# A nanobody against a cytochrome b5 heme-binding domain

The starting design is a 124-residue nanobody that meets its target with all three CDR loops. The target is a cytochrome b5 heme-binding domain-containing protein from Triparma laevis, possibly just one domain of it.

Target sequence: MQLDTLVLGFGLMDWNRLKQSSKDLPQLRGTGLKNYTLEEVRNHKSLHDCWIVLRGVVYNVSAYLAYHPGGSRIIEKFAGEECTEEFDKYHQWVNIEGLVGVLKVGFIAKK

Starting nanobody: QVQLVESGGGSVQAGGSLRLSCAASGSVLRNYPLAWFRQAPGKGREGVAVIVGIIKYVDAVKGRFTISQDNAKNTLYLQMNSLKPEDTAMYYCAARSDIGPGFTLSASQGGWYWGQGTQVTVSS

Folding the sequences together gives this model.
């Protein structure tokens, strides 16, 4: 294991450390989780304000993009969109709650 | 395409402050990873700070430097406080069109667009 204390790291261990040391990664700023329509989620498509929907849950994944092993472009494709089917194609073994549970901003509203 | 123009470098005594500016397009500021790098004489170009959905700093500058952006002014900033002689370097504004697989804040990774650099000299 190479010590990496002088180089800025974006690996999975660095992500786990960030989750443990940070208080508001999804930038809720004191608001609680809310219900959103897909139309509202579609307003969040930039690199620095990137929301996705997974299994009815809305996440602000901006803080995670640099730590994603496959790069951010795959995630950014689904900015402002539902991505459950595509996510499951490549990540069916991933513990989603463990990985990005701290990034929840809300849920997709009922029809 | 991507144009980055730094300004604000200069000479300052140890303990002083400088603010570097980087003019960039609004599209770049909204949609690109943004960073400052520096290169001391005889050294490689090293990362200093990055905005990539979150803000991160290398340990050497943490608590002293602040990266920020003002999208209304199309400008990326690096506020440098408590400057030390070791901070003497050419400072570069940088942007990257995406966050590729295995992203690191490393000049050798490729894919960075660079400004021309602005010199910061800190004397004791």
């Amino acid at each position: 294991m190479q010590l990496d204390t002088l180089v800025l790291g974006f690996g999975l261990m660095d992500w786990n450390r960030l989750k443990q040391s940070s208080k508001d990664l999804p930038q809720l700023r004191g608001t609680g989780l809310k219900n959103y329509t897909l139309e509202e989620v579609r307003n969040h498509k930039s690199l620095h304000d990137c929301w996705i929907v997974l299994r009815g849950v809305v996440y602000n994944v901006s803080a995670y993009l640099a730590y994603h092993p496959g790069g951010s472009r795959i995630i950014e494709k689904f900015a402002g969109e539902e991505c459950t089917e595509e996510f499951d194609k490549y990540h069916q073994w991933v513990n989603i709650e463990g990985l990005v549970g701290v990034l929840k901003v809300g849920f997709i509203a009922k029809k | 395409q991507v144009q980055l123009v730094e300004s604000g470098g200069g000479s300052v005594q140890a303990g002083g402050s400088l603010r570097l500016s980087c003019a960039a397009s609004g599209s770049v500021l909204r949609n690109y990873p943004l960073a400052w790098f520096r290169q001391a004489p005889g050294k490689g170009r090293e990362g200093v700070a990055v905005i990539v959905g979150i803000i991160k700093y290398v340990d050497a500058v943490k608590g002293r430097f602040t990266i920020s952006q003002d999208n209304a002014k199309n400008t990326l900033y690096l506020q440098m406080n408590s400057l030390k002689p070791e901070d003497t370097a050419m400072y570069y504004c940088a942007a990257r069109s995406d966050i590729g697989p295995g992203f690191t804040l490393s000049a050798s990774q490729g894919g960075w667009y660079w400004g021309q650099g602005t010199q910061v000299t800190v004397s004791s």

Every structure and binding outcome here is computed, not measured. Numbering runs sequentially along each chain and follows no antibody scheme.

CDR1 lies against target Leu47 and His48. CDR2 also reaches His48, along with target Phe10 and the helix carrying Ala63, Ala66 and Tyr67. CDR3 covers target Leu8, Phe10 and part of the stretch from Leu65 to Arg73. Each mutant is built on the best design so far, called the reference, and compared with it.

## CDR2 and the loops beside it

The K56R/R96K mutant is predicted to associate with the target more readily than the reference. Lys56 rests on target Phe10; Arg56 keeps that contact, adds target Leu8 and hydrogen-bonds to target Tyr67. Binder position 96 has no steady contact either way. Arginine's longer reach is a plausible explanation, though the changes are not tested apart. Both are carried forward.

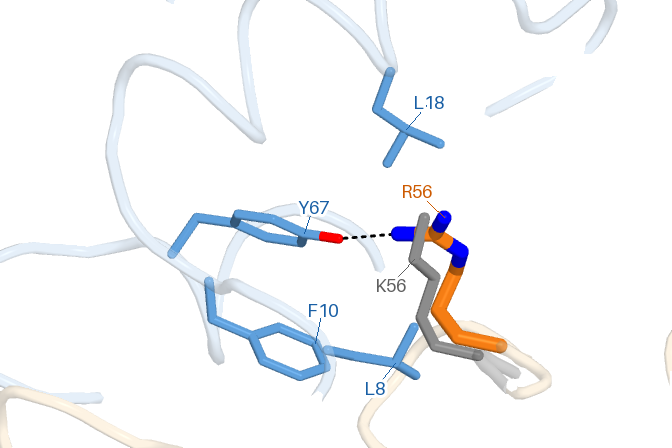
K56R near target Leu8, Phe10 and Tyr67, with the old side chain gray, the new one orange and target residues blue. Here and below, any dashes link polar atoms that lie close in one sampled model; some don't hold up in repeat predictions, and the text doesn't count them.

With Y32D/V52L/L105V, the predicted hold on the target loosens sharply, and no reliable pose emerges. In the reference, the binder's Tyr32 backbone bonds to target His48, Val52 sits on target Phe10 and Ala66, and Leu105 meets target Leu8. Three contact sites change at once, so none can be singled out.

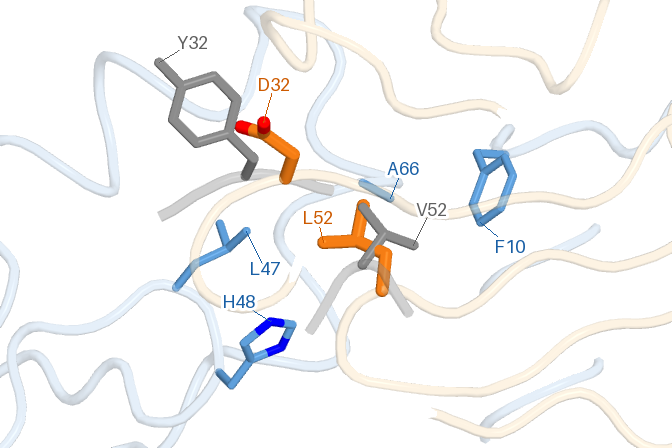
V52L and Y32D beside target Phe10, Leu47, His48 and Ala66.

The G53N/I54V mutant is dropped: it is predicted to bind far worse. The model cannot place it with confidence. Binder Gly53 normally offers a backbone hydrogen bond to target His48, while Ile54 lies on target Leu18 and Ala63. Having no side chain, glycine may allow a close approach that asparagine hinders.

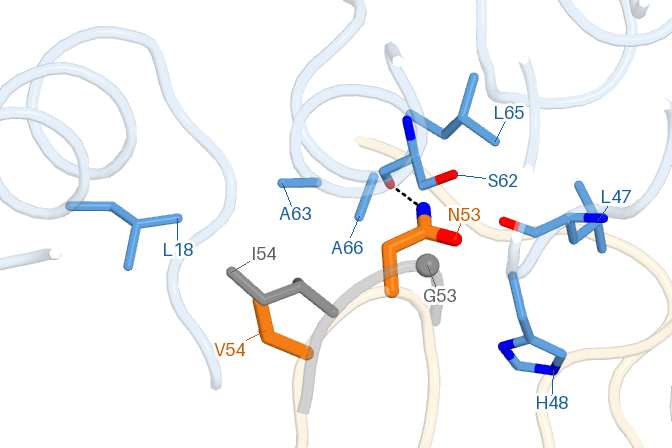
G53N and I54V near target Leu18, His48 and Ala63.

All told, V52D/F103Y is expected to bind much more weakly, with no convincing placement. Binder Val52 and Phe103 both lean on target Phe10. A carboxylate and a hydroxyl probably suit this oily patch poorly, since burying polar groups without partners is costly.

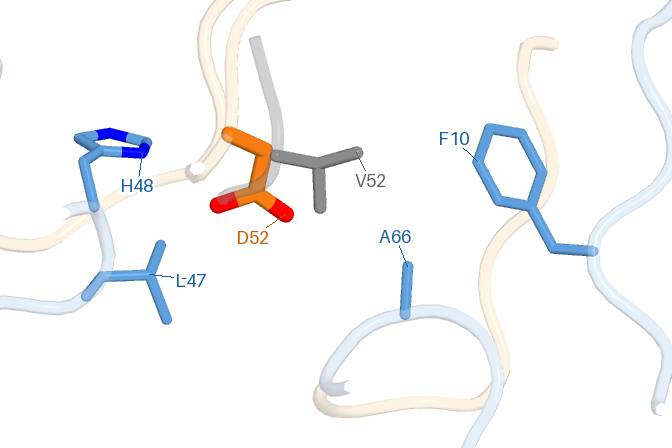
V52D laid onto the reference pose, near target Phe10 and Ala66.

The L34P/G53D mutant associates far less readily in the prediction and finds no settled pose. Binder Leu34 only grazes target His48, but proline could distort its strand. Aspartate, meanwhile, puts a charge where Gly53 bonds to that histidine. Either could be responsible.

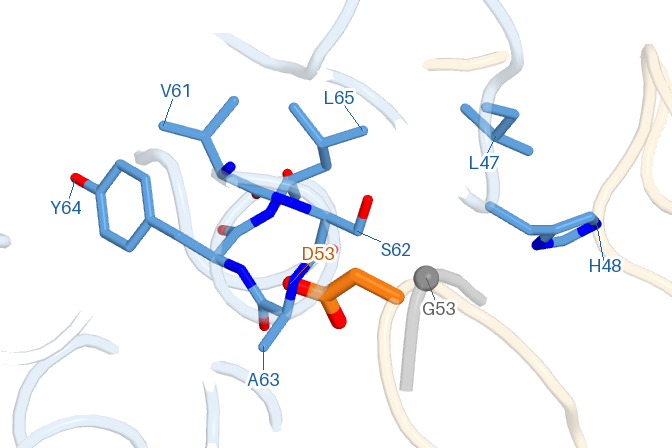
G53D laid onto the reference pose, near target His48, Ser62 and Ala63.

With V50K/P101L, the modelled hold loosens greatly and the placement becomes uncertain. Binder Val50 brushes target Leu8 and Phe10, unpromising neighbours for a charge. Pro101 lies against target Gly70 and Gly71, where a projecting leucine may not fit. The reference remains K56R/R96K.

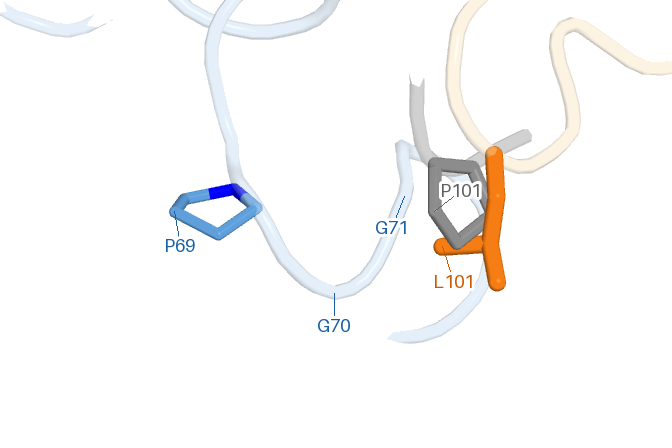
P101L beside target Pro69, Gly70 and Gly71.

## CDR1 and the CDR3 surface

The R30K/G100P/L105F mutant is a keeper, predicted to bind better. Binder Phe105 reaches target Phe10 as well as Leu8, and Phe103 gains target Ala66. Lys30 stays on target Ser46 but gives up the backbone bond to target Leu47, and Ile99 loses one of its bonds to target Ser72. Pro100 skims target Gly71, as glycine did. Broader nonpolar packing or a stiffer CDR3 could account for the gain, and all three changes enter the reference.

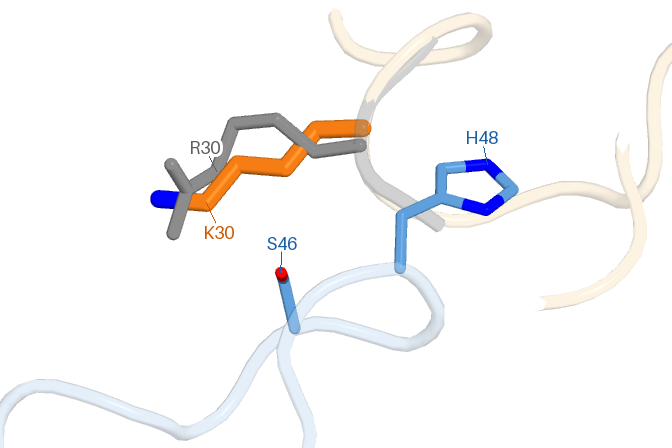
R30K near target Ser46 and His48.

Overall, G53H/P101Q is predicted to bind more weakly. Binder His53 bonds to the backbone of target His48 and touches target Ser62 and Ala63, but Gly53's backbone bond to Ala63 is gone. Gln101 retains only target Gly70. Although CDR1 gains bonds to His48, binder Pro33 and Ile99 leave target Leu47, and Phe103 leaves target Ala66. The new polar contacts apparently do not repay the lost packing.

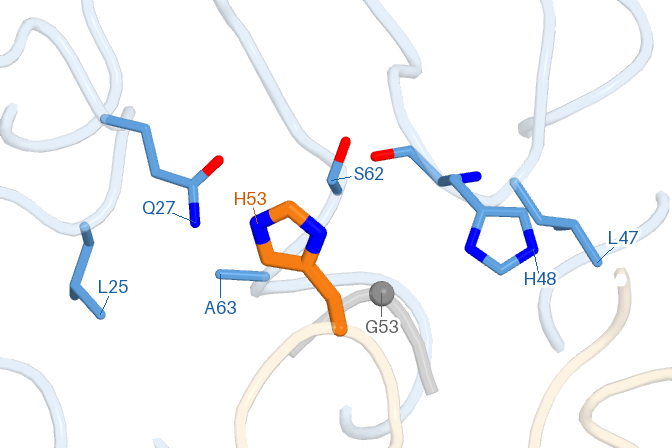
G53H among target Leu47, His48, Ser62 and Ala63.

The N31L/P33D/P101L mutant is predicted to associate much less readily, and no dependable pose is found. Binder Pro33 rests on target Leu47, which Asn31 just brushes. Aspartate would set a charge against that leucine, while Leu101 again confronts the target's glycine pair. Their separate effects are unknown.

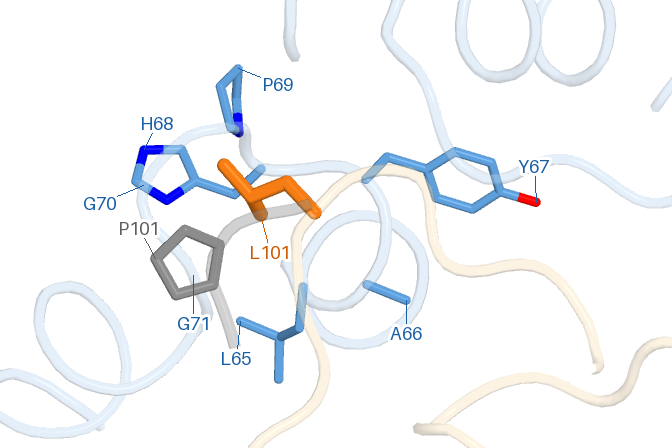
P101L laid onto the reference pose, along target His68, Pro69, Gly70 and Gly71.

With D98E/I99N, the computed hold slackens severely, leaving no trustworthy pose. Binder Asp98 forms a salt bridge with target Arg73. Ile99 nestles among target Leu47, Leu65, Ala66 and Ser72, pairing backbones with the serine. Glutamate preserves the charge, so a polar asparagine in this largely nonpolar site is the likelier culprit.

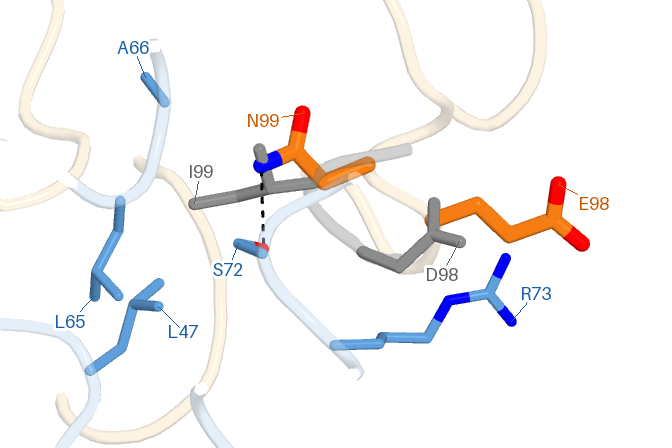
I99N and D98E near target Leu47, Leu65, Ala66, Ser72 and Arg73.

The K30R/I99V/F105L mutant brings no clear gain or loss in predicted binding and is not adopted. Binder Val99 loses target Leu65 but keeps the other packing and the Ser72 backbone bond. Arg30 trades target Ser46 for the Leu47 backbone bond, and Leu105 touches only target Leu8. A smaller hydrophobe seems acceptable at 99, and Lys30 and Phe105 look dispensable in this combination.

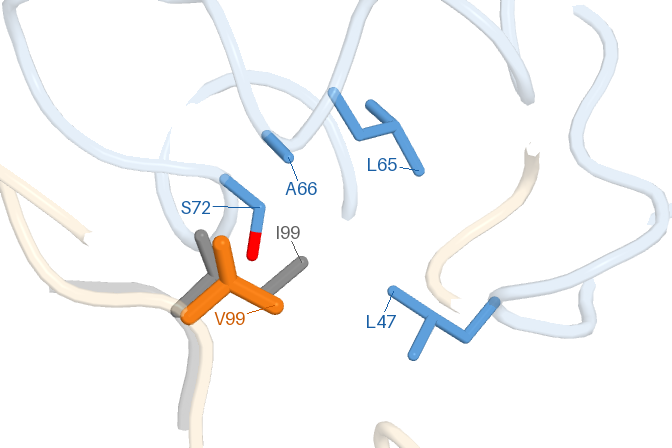
I99V among target Leu47, Leu65, Ala66 and Ser72.

## Around His48 and the target's glycine loop

On balance, I51S/I54V is predicted to bind about the same, and the reference stands. Binder Ser51 has only a faint contact with target His48, where isoleucine packed, and Gly53 loses its bond there. Val54 keeps target Ala63 but releases target Leu18, which binder Arg56 picks up. Since I54V is tolerated here, G53N is the likelier cause of the G53N/I54V result.

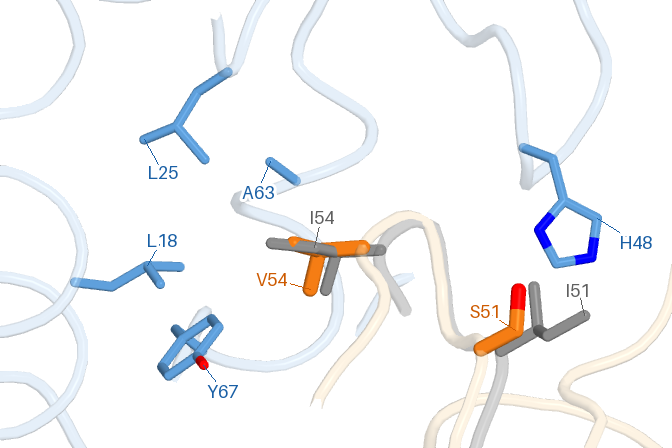
I54V and I51S near target Leu18, His48 and Ala63.

The N31V/P100S mutant is expected to associate less readily than the reference. Binder Val31 loses asparagine's light touch on target Leu47, and Ser100 skims target Gly71 just as proline did. Gly53's bond to target His48 disappears, but that also happens in I51S/I54V without clear cost. The contacts explain little; a more flexible CDR3 is one possibility.

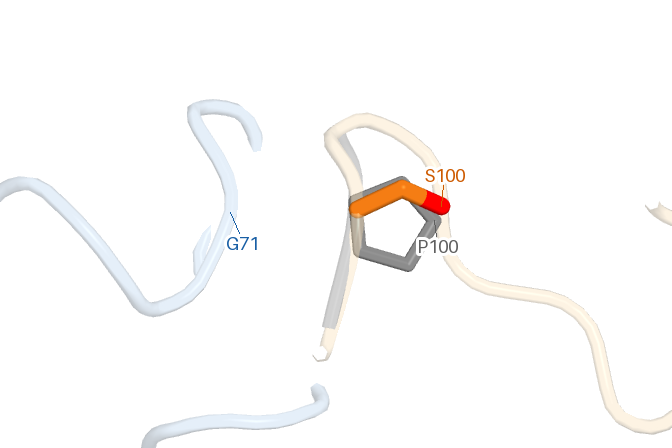
P100S beside target Gly71.

With R56G/P101T/F105Q, the predicted hold weakens drastically and the binder cannot be placed reliably. Binder Arg56 and Phe105 both cover target Leu8 and Phe10, and Arg56 also bonds to target Tyr67. Removing one side chain and making the other polar probably uncovers this patch, though threonine against the target's glycine pair may contribute.

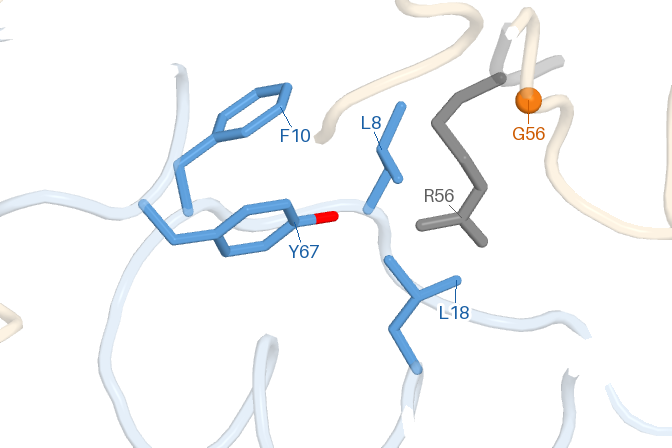
R56G near target Leu8, Phe10, Leu18 and Tyr67.

The Y32R/P101G mutant is retained, as it is predicted to bind better. Binder Arg32 preserves the backbone bond to target His48, which needs no particular side chain. Gly101 exchanges proline's packing for light contact along target His68, Pro69, Gly70 and Gly71. Binder Asn31 now packs against target Ser46 and Leu47 and bonds to the leucine's backbone. Less bulk at 101 may let the loops settle, but neither change is tested alone. This is the new reference.

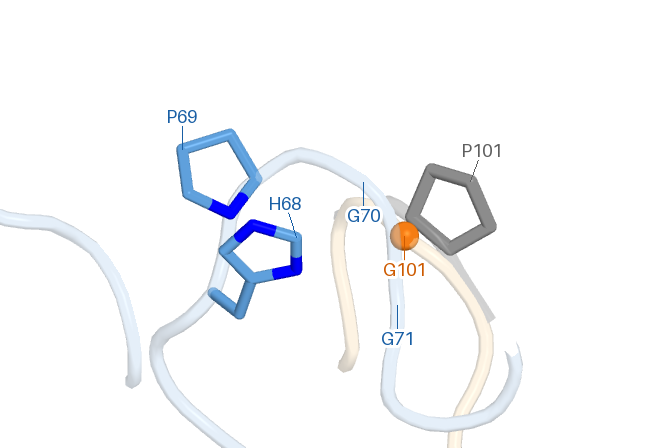
P101G along target His68, Pro69, Gly70 and Gly71.

## The Leu47 and Ala66 region

Taken together, G53V/I54M/Y57V is predicted to bind far more weakly. Binder Val53 touches target Ser62 but lacks glycine's bond to target His48, and Met54 moves from target Ala63 to Leu18 and Leu25. Position 57 still only grazes target Leu8, which binder Val58 now contacts. In CDR1, Asn31 loses target Ser46, Arg32 its His48 bond and Pro33 target Leu47. Added bulk in CDR2 may be displacing the neighbouring loop.

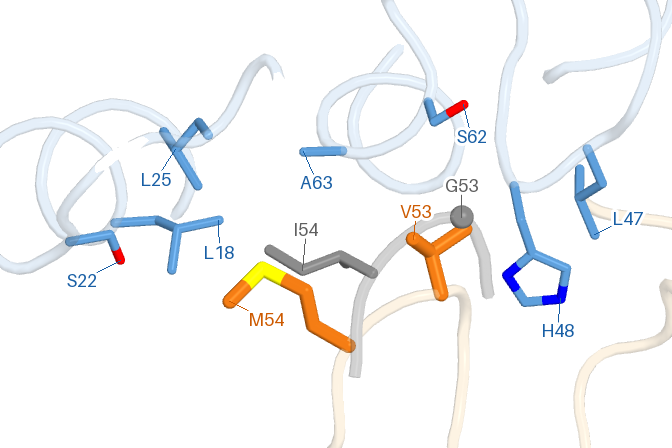
G53V and I54M near target Leu18, Leu25, His48, Ser62 and Ala63.

The P33R/V52Q mutant is modelled as associating far less readily. Binder Arg33 stays on target Leu47 and adds a hydrogen bond to target Ser72 and a salt bridge to target Glu76. Gln52 keeps valine's partners, target Phe10 and Ala66, and Phe105 gains a backbone bond with target Leu8. However, binder Ile99 loses target Leu47 and Leu65, and Asn31 loses target Ser46. The extra bonds seem not to offset polar groups intruding on nonpolar packing.

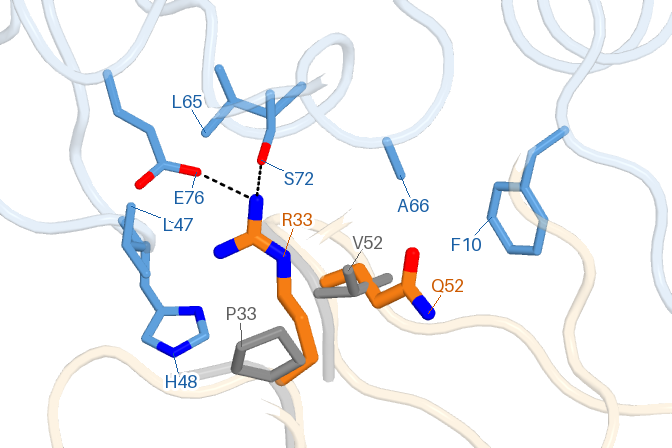
V52Q and P33R among target Phe10, Leu47, Ala66, Ser72 and Glu76.

With G53N/I99T, the expected hold loosens markedly and no credible pose appears. Asparagine again replaces the glycine beside target His48. Threonine resembles the tolerated Val99 in shape but brings a hydroxyl toward target Leu47, Leu65 and Ala66. Either change could explain the loss, and the reference is unchanged.

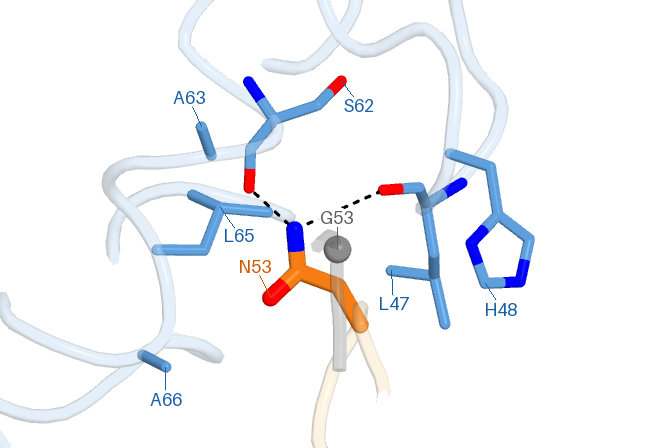
G53N near target His48, Ser62 and Ala63.

## What the target asks of a binder

The best design carries R30K/Y32R/K56R/R96K/G100P/P101G/L105F. It is predicted to bind far better than the start, with a confidently modelled interface.

Final nanobody: QVQLVESGGGSVQAGGSLRLSCAASGSVLKNRPLAWFRQAPGKGREGVAVIVGIIRYVDAVKGRFTISQDNAKNTLYLQMNSLKPEDTAMYYCAAKSDIPGGFTFSASQGGWYWGQGTQVTVSS

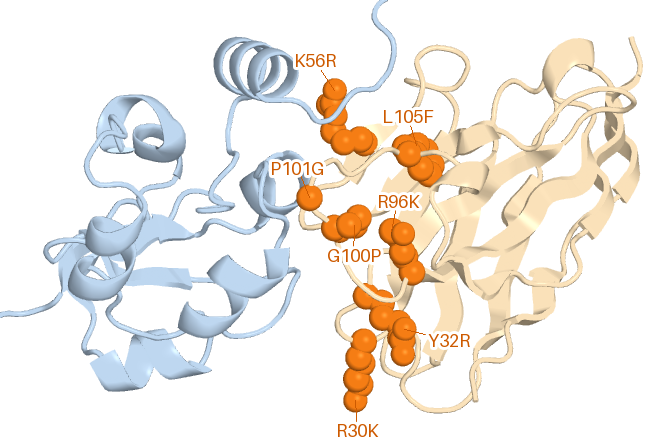
The whole final complex, with the target pale blue, the binder pale orange and side chains that differ from the start as orange spheres.

Because every mutant combines changes, preferences at single positions remain inferences. The predictions favor nonpolar cover for two target patches. Over Leu8 and Phe10, that means binder Val52, Phe103, phenylalanine or leucine at 105, and the long side chain of Arg56. Around Leu47, Leu65 and Ala66, it means binder Pro33 and isoleucine or valine at 99, whose backbone pairs with target Ser72.

They also favor close backbone contact with the target's Ser46 to His48 loop: binder Asn31 bonds to the Leu47 backbone, and the backbones of residues 32 and 53 bond to His48. Binder position 54 accepts isoleucine or valine against target Ala63, and glycine at 101, following Pro100, appears to suit the target's glycine loop.

The changes to avoid are any side chain at binder position 53, projecting side chains at 101, and polar or charged replacements at 33, 52 and 99. Every mutant carrying one is predicted to bind worse, even when it makes new hydrogen bonds or a salt bridge.